Q: The target is an antitoxin from Collinsella, with this sequence: MREFDADGLLVCRYQASIFERSLIKTECGSAVFIRRFMNSDVAAHLDMSTFANEATAPDEAFDLIDKQYGPSTYGSERYSADELYWMGYLYRYWAYVYGTRSSNIYKKIGARDLRTLYPAYHTLDPAQAIERIAEARGFSLAPLTLDEQVELLRRIRAKHARRRIA

My starting design is a 65-residue minibinder: SNMTPEELAAMKKNAREDYRELMDLRRQLEENLARTKSPKTRARILKVIREVEELMEVNEAEMNA

Backbone model:
Amino acid sequence: MREFDADGLLVCRYQASIFERSLIKTECGSAVFIRRFMNSDVAAHLDMSTFANEATAPDEAFDLIDKQYGPSTYGSERYSADELYWMGYLYRYWAYVYGTRSSNIYKKIGARDLRTLYPAYHTLDPAQAIERIAEARGFSLAPLTLDEQVELLRRIRAKHARRRIA
Amino acid sequence: SNMTPEELAAMKKNAREDYRELMDLRRQLEENLARTKSPKTRARILKVIREVEELMEVNEAEMNA
Repeated sequence: MREFDADGLLVCRYQASIFERSLIKTECGSAVFIRRFMNSDVAAHLDMSTFANEATAPDEAFDLIDKQYGPSTYGSERYSADELYWMGYLYRYWAYVYGTRSSNIYKKIGARDLRTLYPAYHTLDPAQAIERIAEARGFSLAPLTLDEQVELLRRIRAKHARRRIA
Repeated sequence: SNMTPEELAAMKKNAREDYRELMDLRRQLEENLARTKSPKTRARILKVIREVEELMEVNEAEMNA
């Protein structure tokens, strides 16, 4: 787990701002936007960054997502600005503190389920909110042990070995 | 290579995805190394980091092919 520091705060506010601005910058439903974002190259770069993420203006993220997937008008439900800010903040806090990729976090809890927690959870410390989510949904937040990291490397190596290379 | 353009694009995409996963794994191992004092455990972590970096090199070559 990484300590939450000034860089963590900046990147969390950055992602929260992107989520909030999706109401203006996109024409799709909020759940559609969040699924695309959490699986996007934009989110993947944020997952691997150690600092300096504020150098990219938030509105540039929308152009990159549209370049990756094409624009979308799918879905009609739009969440509130406050809900979106909180969801963006919480997802990034989770990625930053626990070192988990955004796509894996999204698999643990998607946008619709996370939104339902806003009324009760938005005033909690982010770490408390995430701990309650993990407990309620039955998954571990613990960092991988060395043995688990070795097993992960073995799986990636096996996947590579099965790829056809001419 | 005997690859079609579509097969090459798929290989590059898969290599890029694995490279990202390996970078994340390396970061986690480096964090473990920073917190680990036991010489035996440190040596094991360094060996795994080397293995991760070797596979990263292979995937980097493929994603840039």

Where does it sit?

A: Its two helices lie along a target helix running from L146 to R163, which offers hydrophobic side chains followed by a basic stretch. Binder helix 1 also reaches target D41, A44, M48 and R101. All structures and binding effects here are model predictions, not experimental findings.

Q: Binder M3, in a loop, has no lasting target contact. In the model, does M3K tighten or loosen the complex?

A: Neither; the modelled complex is about as tight. The lysine finds no steady partner either, which probably explains it, although binder E51 gains a salt bridge to target R157. The starting design remains the current lead.

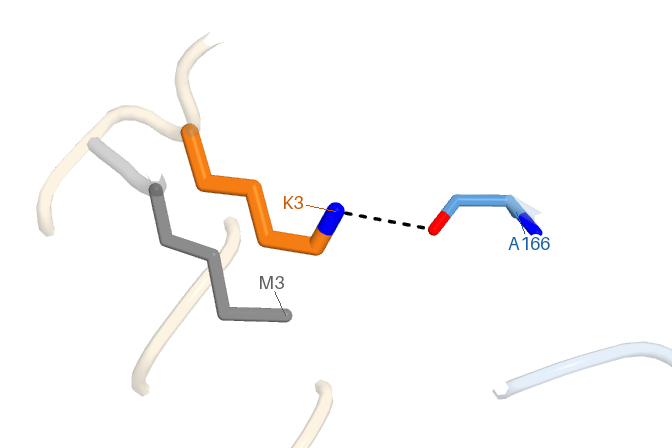
M3K near target A166, with the old binder overlaid on the new pose, the old side chain gray, the new one orange and the target blue. Here and below, any dashes link polar atoms that lie close in one sampled model; a bond that most other predictions lack is treated as absent in the text.

Q: In helix 1, N14 touches target R163, D18 touches target I156 and pairs with K159 and R163, and E30 has no steady partner. Would ordering N14F/D18T/E30K give me a better binder?

A: No, an equivalent one is predicted. F14 lies against target K159, H160 and R163, while T18 loses both salt bridges and K30 stays free. The gains may offset the losses, and the edits are dropped.

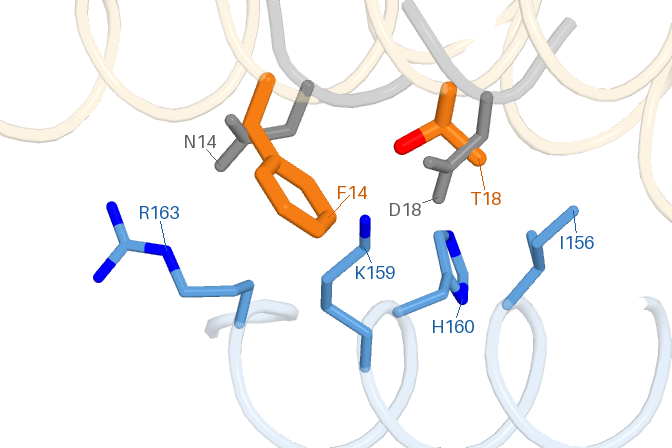
N14F/D18T with target I156, K159, H160 and R163.

Q: In helix 2, I45 rests on target L146, E51 grazes target L153 and R157, and N59 hydrogen-bonds to target R163. Does I45K/E51I/N59H weaken binding?

A: Yes, predicted binding falls sharply. No reliable pose emerges, so there are no new contacts to read. A charge beside a target leucine could be costly, but any of the edits might be responsible.

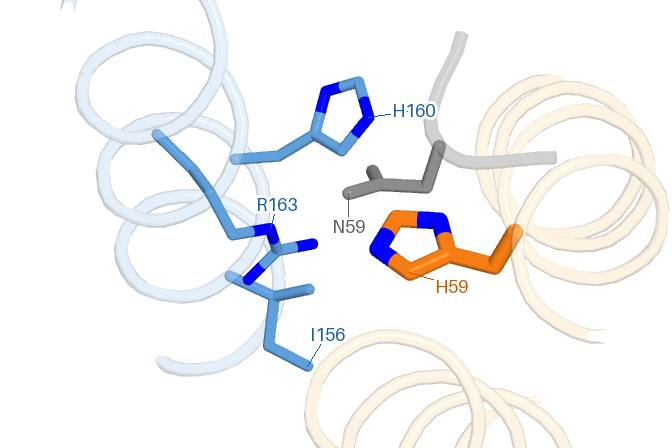
N59H with target I156, H160 and R163.

Q: Binder L29, in helix 1, touches target Q149, and L55, a turn beyond E51, meets target I156 and R157. Is binding gained or reduced with L29F/E51K/L55V?

A: Greatly reduced, the model says, again without a trustworthy pose. Lysine might repel target R157 and the shorter valine might leave a gap, but those are guesses.

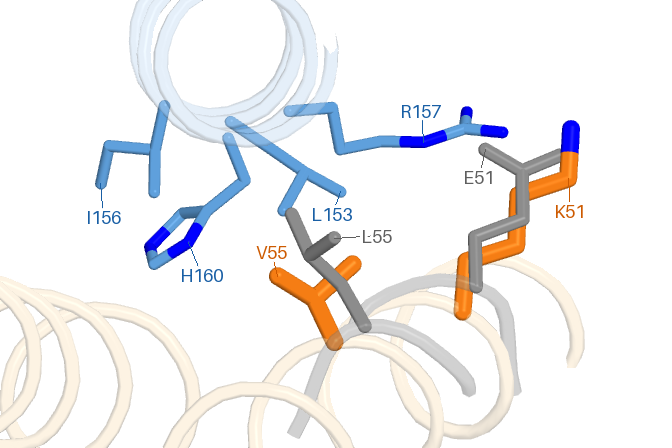
L55V/E51K with target L153, I156, R157 and H160.

Q: Neither S1, at the binder's tip, nor R16, in helix 1, has a steady contact, while D24 leans on target R101. What is your verdict on S1R/R16F/D24L: a help, a hindrance or neither?

A: A predicted help, and this mutant becomes the current lead. F16 reaches target H45, L24 still meets target R101, and R1 stays free. Binder R27 also gains contact with target R2 and a hydrogen bond to the Y96 backbone. Broader packing along helix 1 may be the reason, though no edit can take sole credit.

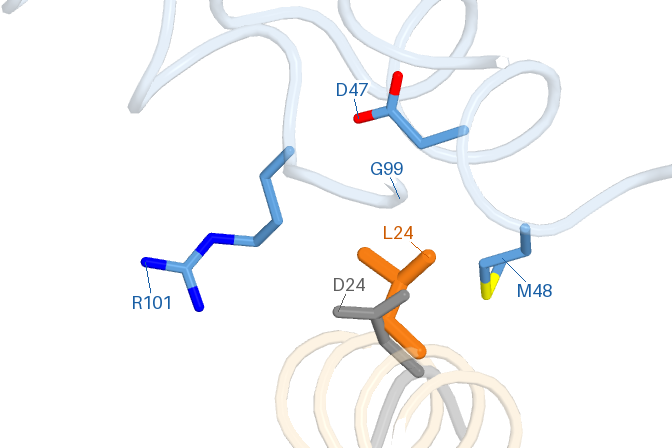
D24L with target D47, M48, G99 and R101.

Q: Binder N14 and L29 still touch target R163 and Q149, and E62, in helix 2, hydrogen-bonds to target H160. What is the expected outcome of N14D/L29F/E62F?

A: Much diminished binding is expected. D14 pairs with target R163, but F62 loses its hold. F29 spreads over target L146, Q149 and V150, while binder R44, I45 and V48 lose interactions with that same patch. The bulky ring may be displacing helix 2.

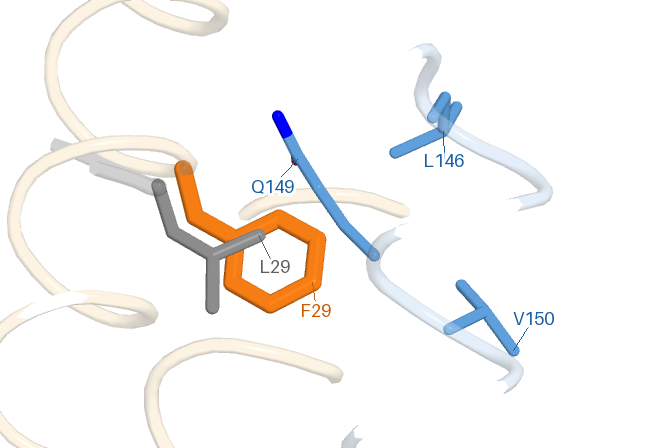
L29F with target L146, Q149 and V150.

Q: In helix 1, D18 pairs with target K159 and R163, R20 lies on target A44 and M48, and R35 is free. Does D18N/R20M/R35M tighten or loosen the modelled complex?

A: Neither, so the current lead stays. N18 trades its salt bridges for a hydrogen bond to target K159, M20 packs much as arginine does, and M35 remains free. The charge at position 18 seems dispensable.

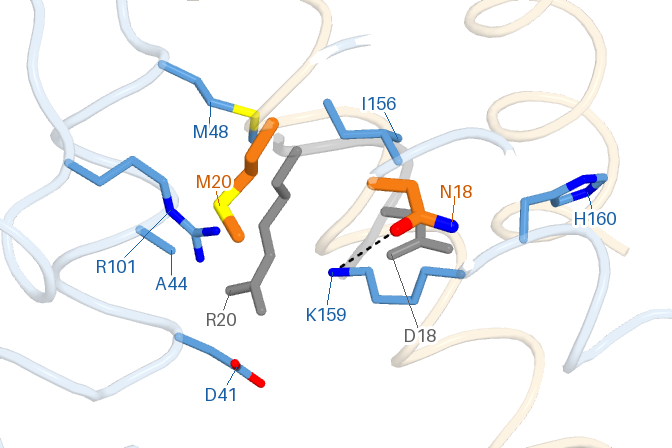
R20M/D18N with target residues including A44, M48, I156 and K159.

Q: Binder Q28, in helix 1, only brushes target G99, L144 and Q149. Would ordering Q28Y give me a better binder?

A: No, a worse one is predicted. Tyrosine presses against all three and hydrogen-bonds to the target G99 backbone. Those contacts don't explain the loss; perhaps the ring is too large for the space.

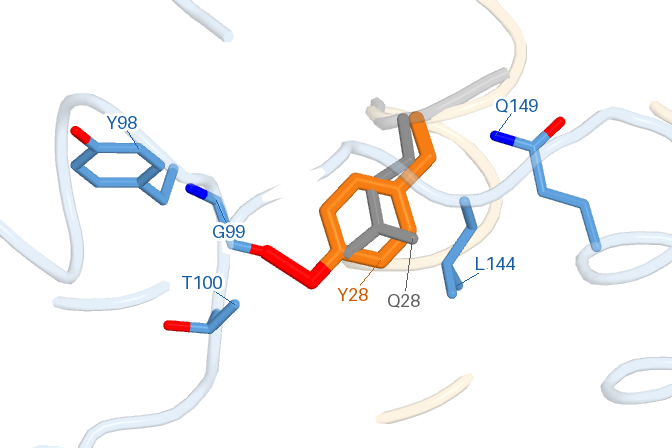
Q28Y with target Y98, G99, T100, L144 and Q149.

Q: A turn further along, binder E31 grazes target R2. Does E31M weaken binding?

A: Yes, in the model it does. Methionine settles against target M1, but removing a negative charge near the target's positive R2 may cost more than that packing returns.

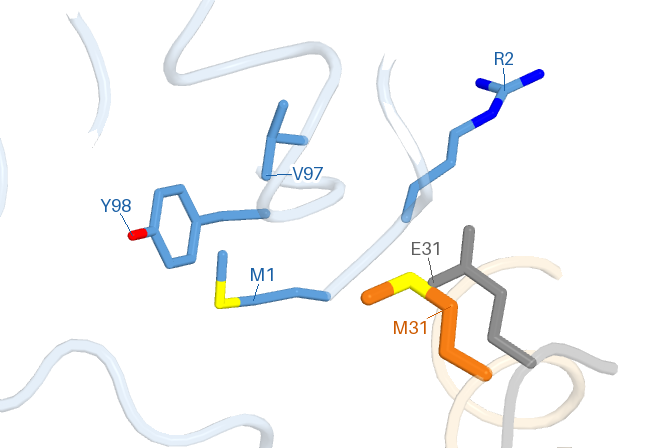
E31M with target M1, R2, V97 and Y98.

Q: Back at binder Q28, with its faint contacts around target G99, is binding gained or reduced with Q28H?

A: Gained, by prediction, making this the current lead. Histidine sits against target G99 and hydrogen-bonds to its backbone. Binder R27 adds a bond to the target V97 backbone, and E31 meets target M1. Tyrosine bonds to G99 too, so the smaller ring may simply fit better.

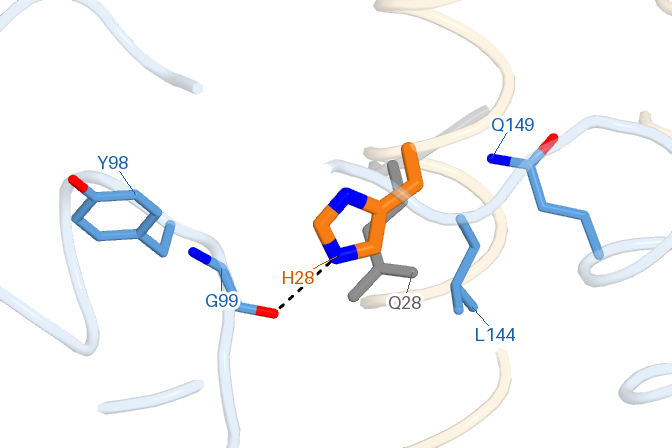
Q28H with target Y98, G99, L144 and Q149.

Q: Binder E31 now touches target M1 and hydrogen-bonds to its backbone. Is E31V a help, a hindrance or neither?

A: A hindrance to modelled binding. Valine hardly reaches target M1, and binder R27 loses its bonds to the target Y96 and V97 backbone. Both hydrophobic replacements fare worse, suggesting that this spot prefers glutamate's polar, charged tip.

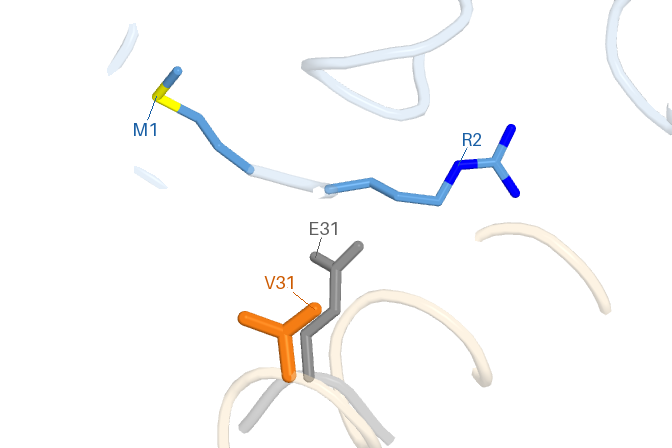
E31V with target M1 and R2.

Q: Binder F16 lies against target A44, H45 and M48. In helix 2, R44 and I45 touch target L146, and R44 pairs with target D147. What is the expected outcome of F16M/R44E/I45M?

A: Far weaker binding is expected, with no dependable pose. Glutamate could repel target D147, but its effect cannot be separated from those of the methionines.

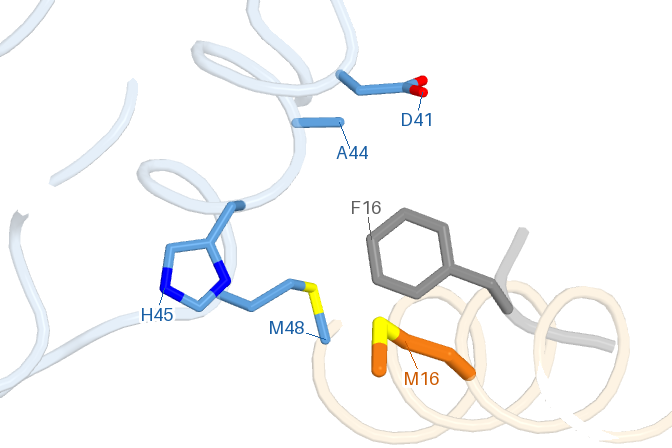
F16M with target D41, A44, H45 and M48.

Q: Binder A15, in helix 1, just reaches target R163. Does A15S tighten or loosen the complex?

A: Neither; computed binding is about the same. Serine hydrogen-bonds to target R163, but binder F16 slips from target A44 and V58 from target H160, perhaps cancelling the gain. Alanine stays.

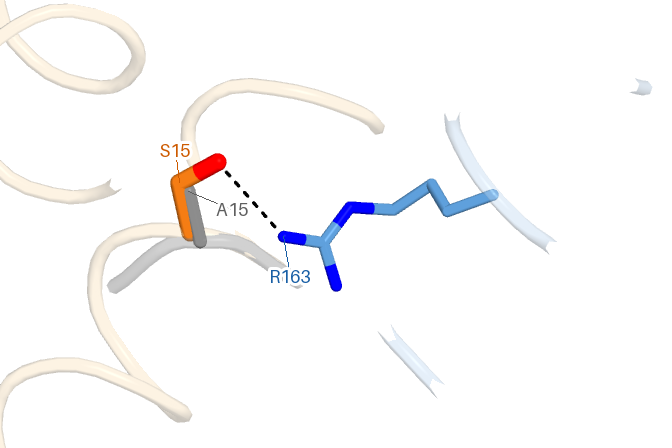
A15S with target R163.

Q: Binder R20 touches target A44, M48 and R101, putting two positive charges close together. Would ordering R20E give me a better binder?

A: Yes, a better one is predicted, and it becomes the current lead. Glutamate keeps those contacts and takes over from binder E21 in a salt bridge with target R101. Turning repulsion into attraction probably outweighs the nearby negative charge of target D47. That fits the earlier mutant containing neutral M20, which shows no gain.

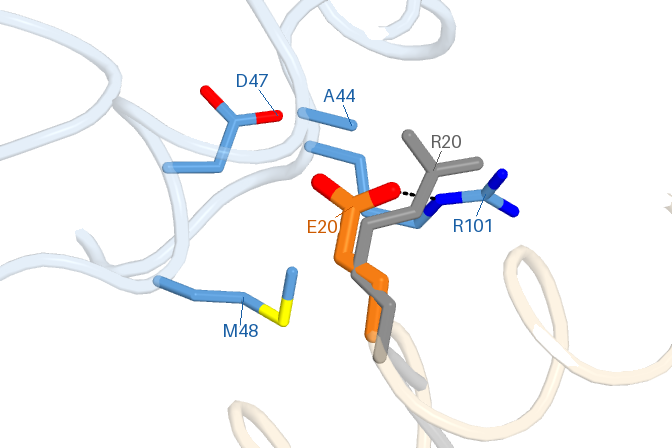
R20E with target A44, D47, M48 and R101.

Q: Binder L29 touches target Q149, R44 holds target L146 and D147, and E62 bonds to target H160 and R163. Does L29I/R44E/E62M weaken binding?

A: Yes, severely, in the prediction. I29 keeps its contact, but E44 disengages and M62 merely rests on target H160. Binder D18 also loses its bridge to target R163. Losing charge pairs at both ends of helix 2 is a plausible cause.

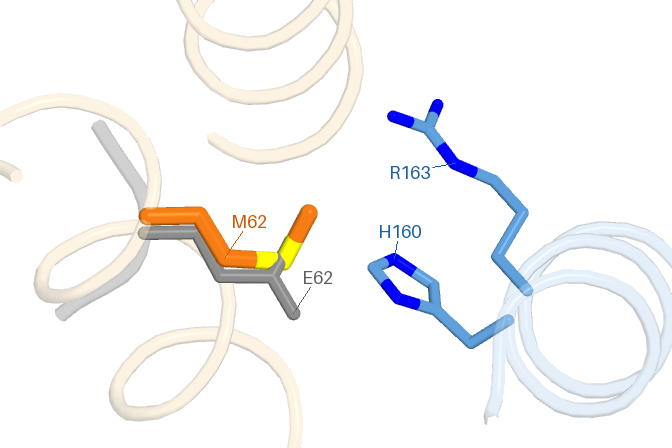
E62M with target H160 and R163.

Q: Binder M11, in helix 1, grazes target R163, H28 bonds to target G99 and Q149, and V58, in helix 2, touches target H160. Is binding gained or reduced with M11E/H28Q/V58T?

A: Neither; predicted binding holds level, and the current lead stands. E11 lies against target R163 and R164, and T58 keeps the contact with target H160. Glutamine now bonds to the target G99 backbone itself, so histidine may be replaceable here, or the other edits may compensate.

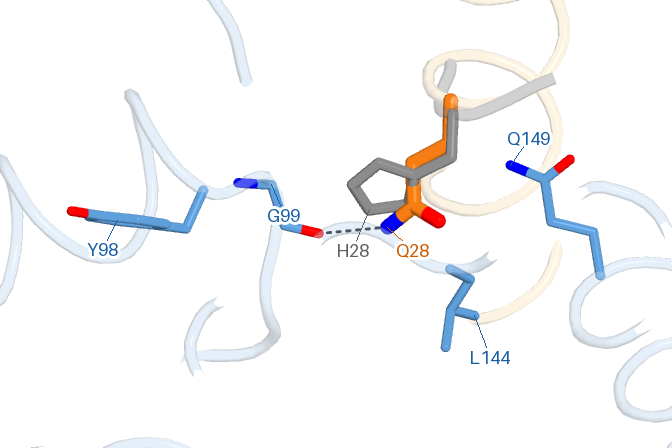
H28Q with target Y98, G99, L144 and Q149.

Q: Which design is best overall?

A: The one carrying S1R/R16F/R20E/D24L/Q28H. It is predicted to bind far better than the start, with a confidently modelled interface. Its sequence is: RNMTPEELAAMKKNAFEDYEELMLLRRHLEENLARTKSPKTRARILKVIREVEELMEVNEAEMNA

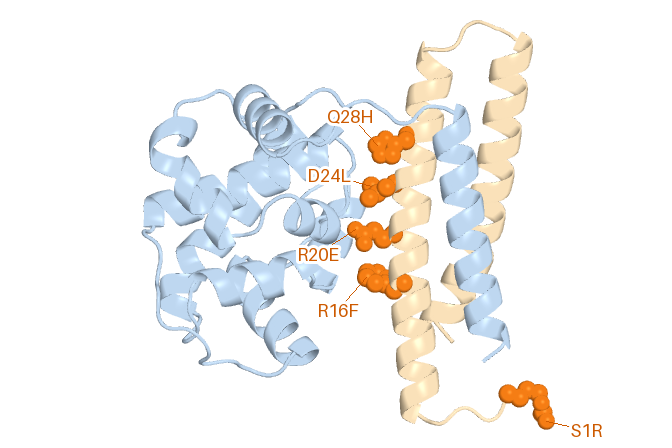
The whole final complex, with the target pale blue, the binder pale orange and side chains that differ from the start as orange spheres.

Q: What does this target want from a binder?

A: The predictions favor keeping a hydrophobic core, with binder L22, L25, L29, I45, V48, V52 and L55 against the target helix from L146 to R157. Charged residues flank it: binder R44 pairs with target D147, and E62 with target R163.

Along helix 1, they favor an acid at position 20 facing target R101, a modestly sized hydrogen-bonding side chain at 28 for the target G99 backbone, and glutamate at 31 by the target's amino terminus. Binder F16 and L24 appear useful, though only as part of a combined change, while positions 3, 15 and 18 seem tolerant.

They disfavor tyrosine at 28 and hydrophobic residues at 31, even when these add contacts. Every large predicted loss includes an edit to binder L29, R44 or I45, always alongside others, so it seems prudent to avoid adding bulk or changing charge around target L146, D147 and Q149.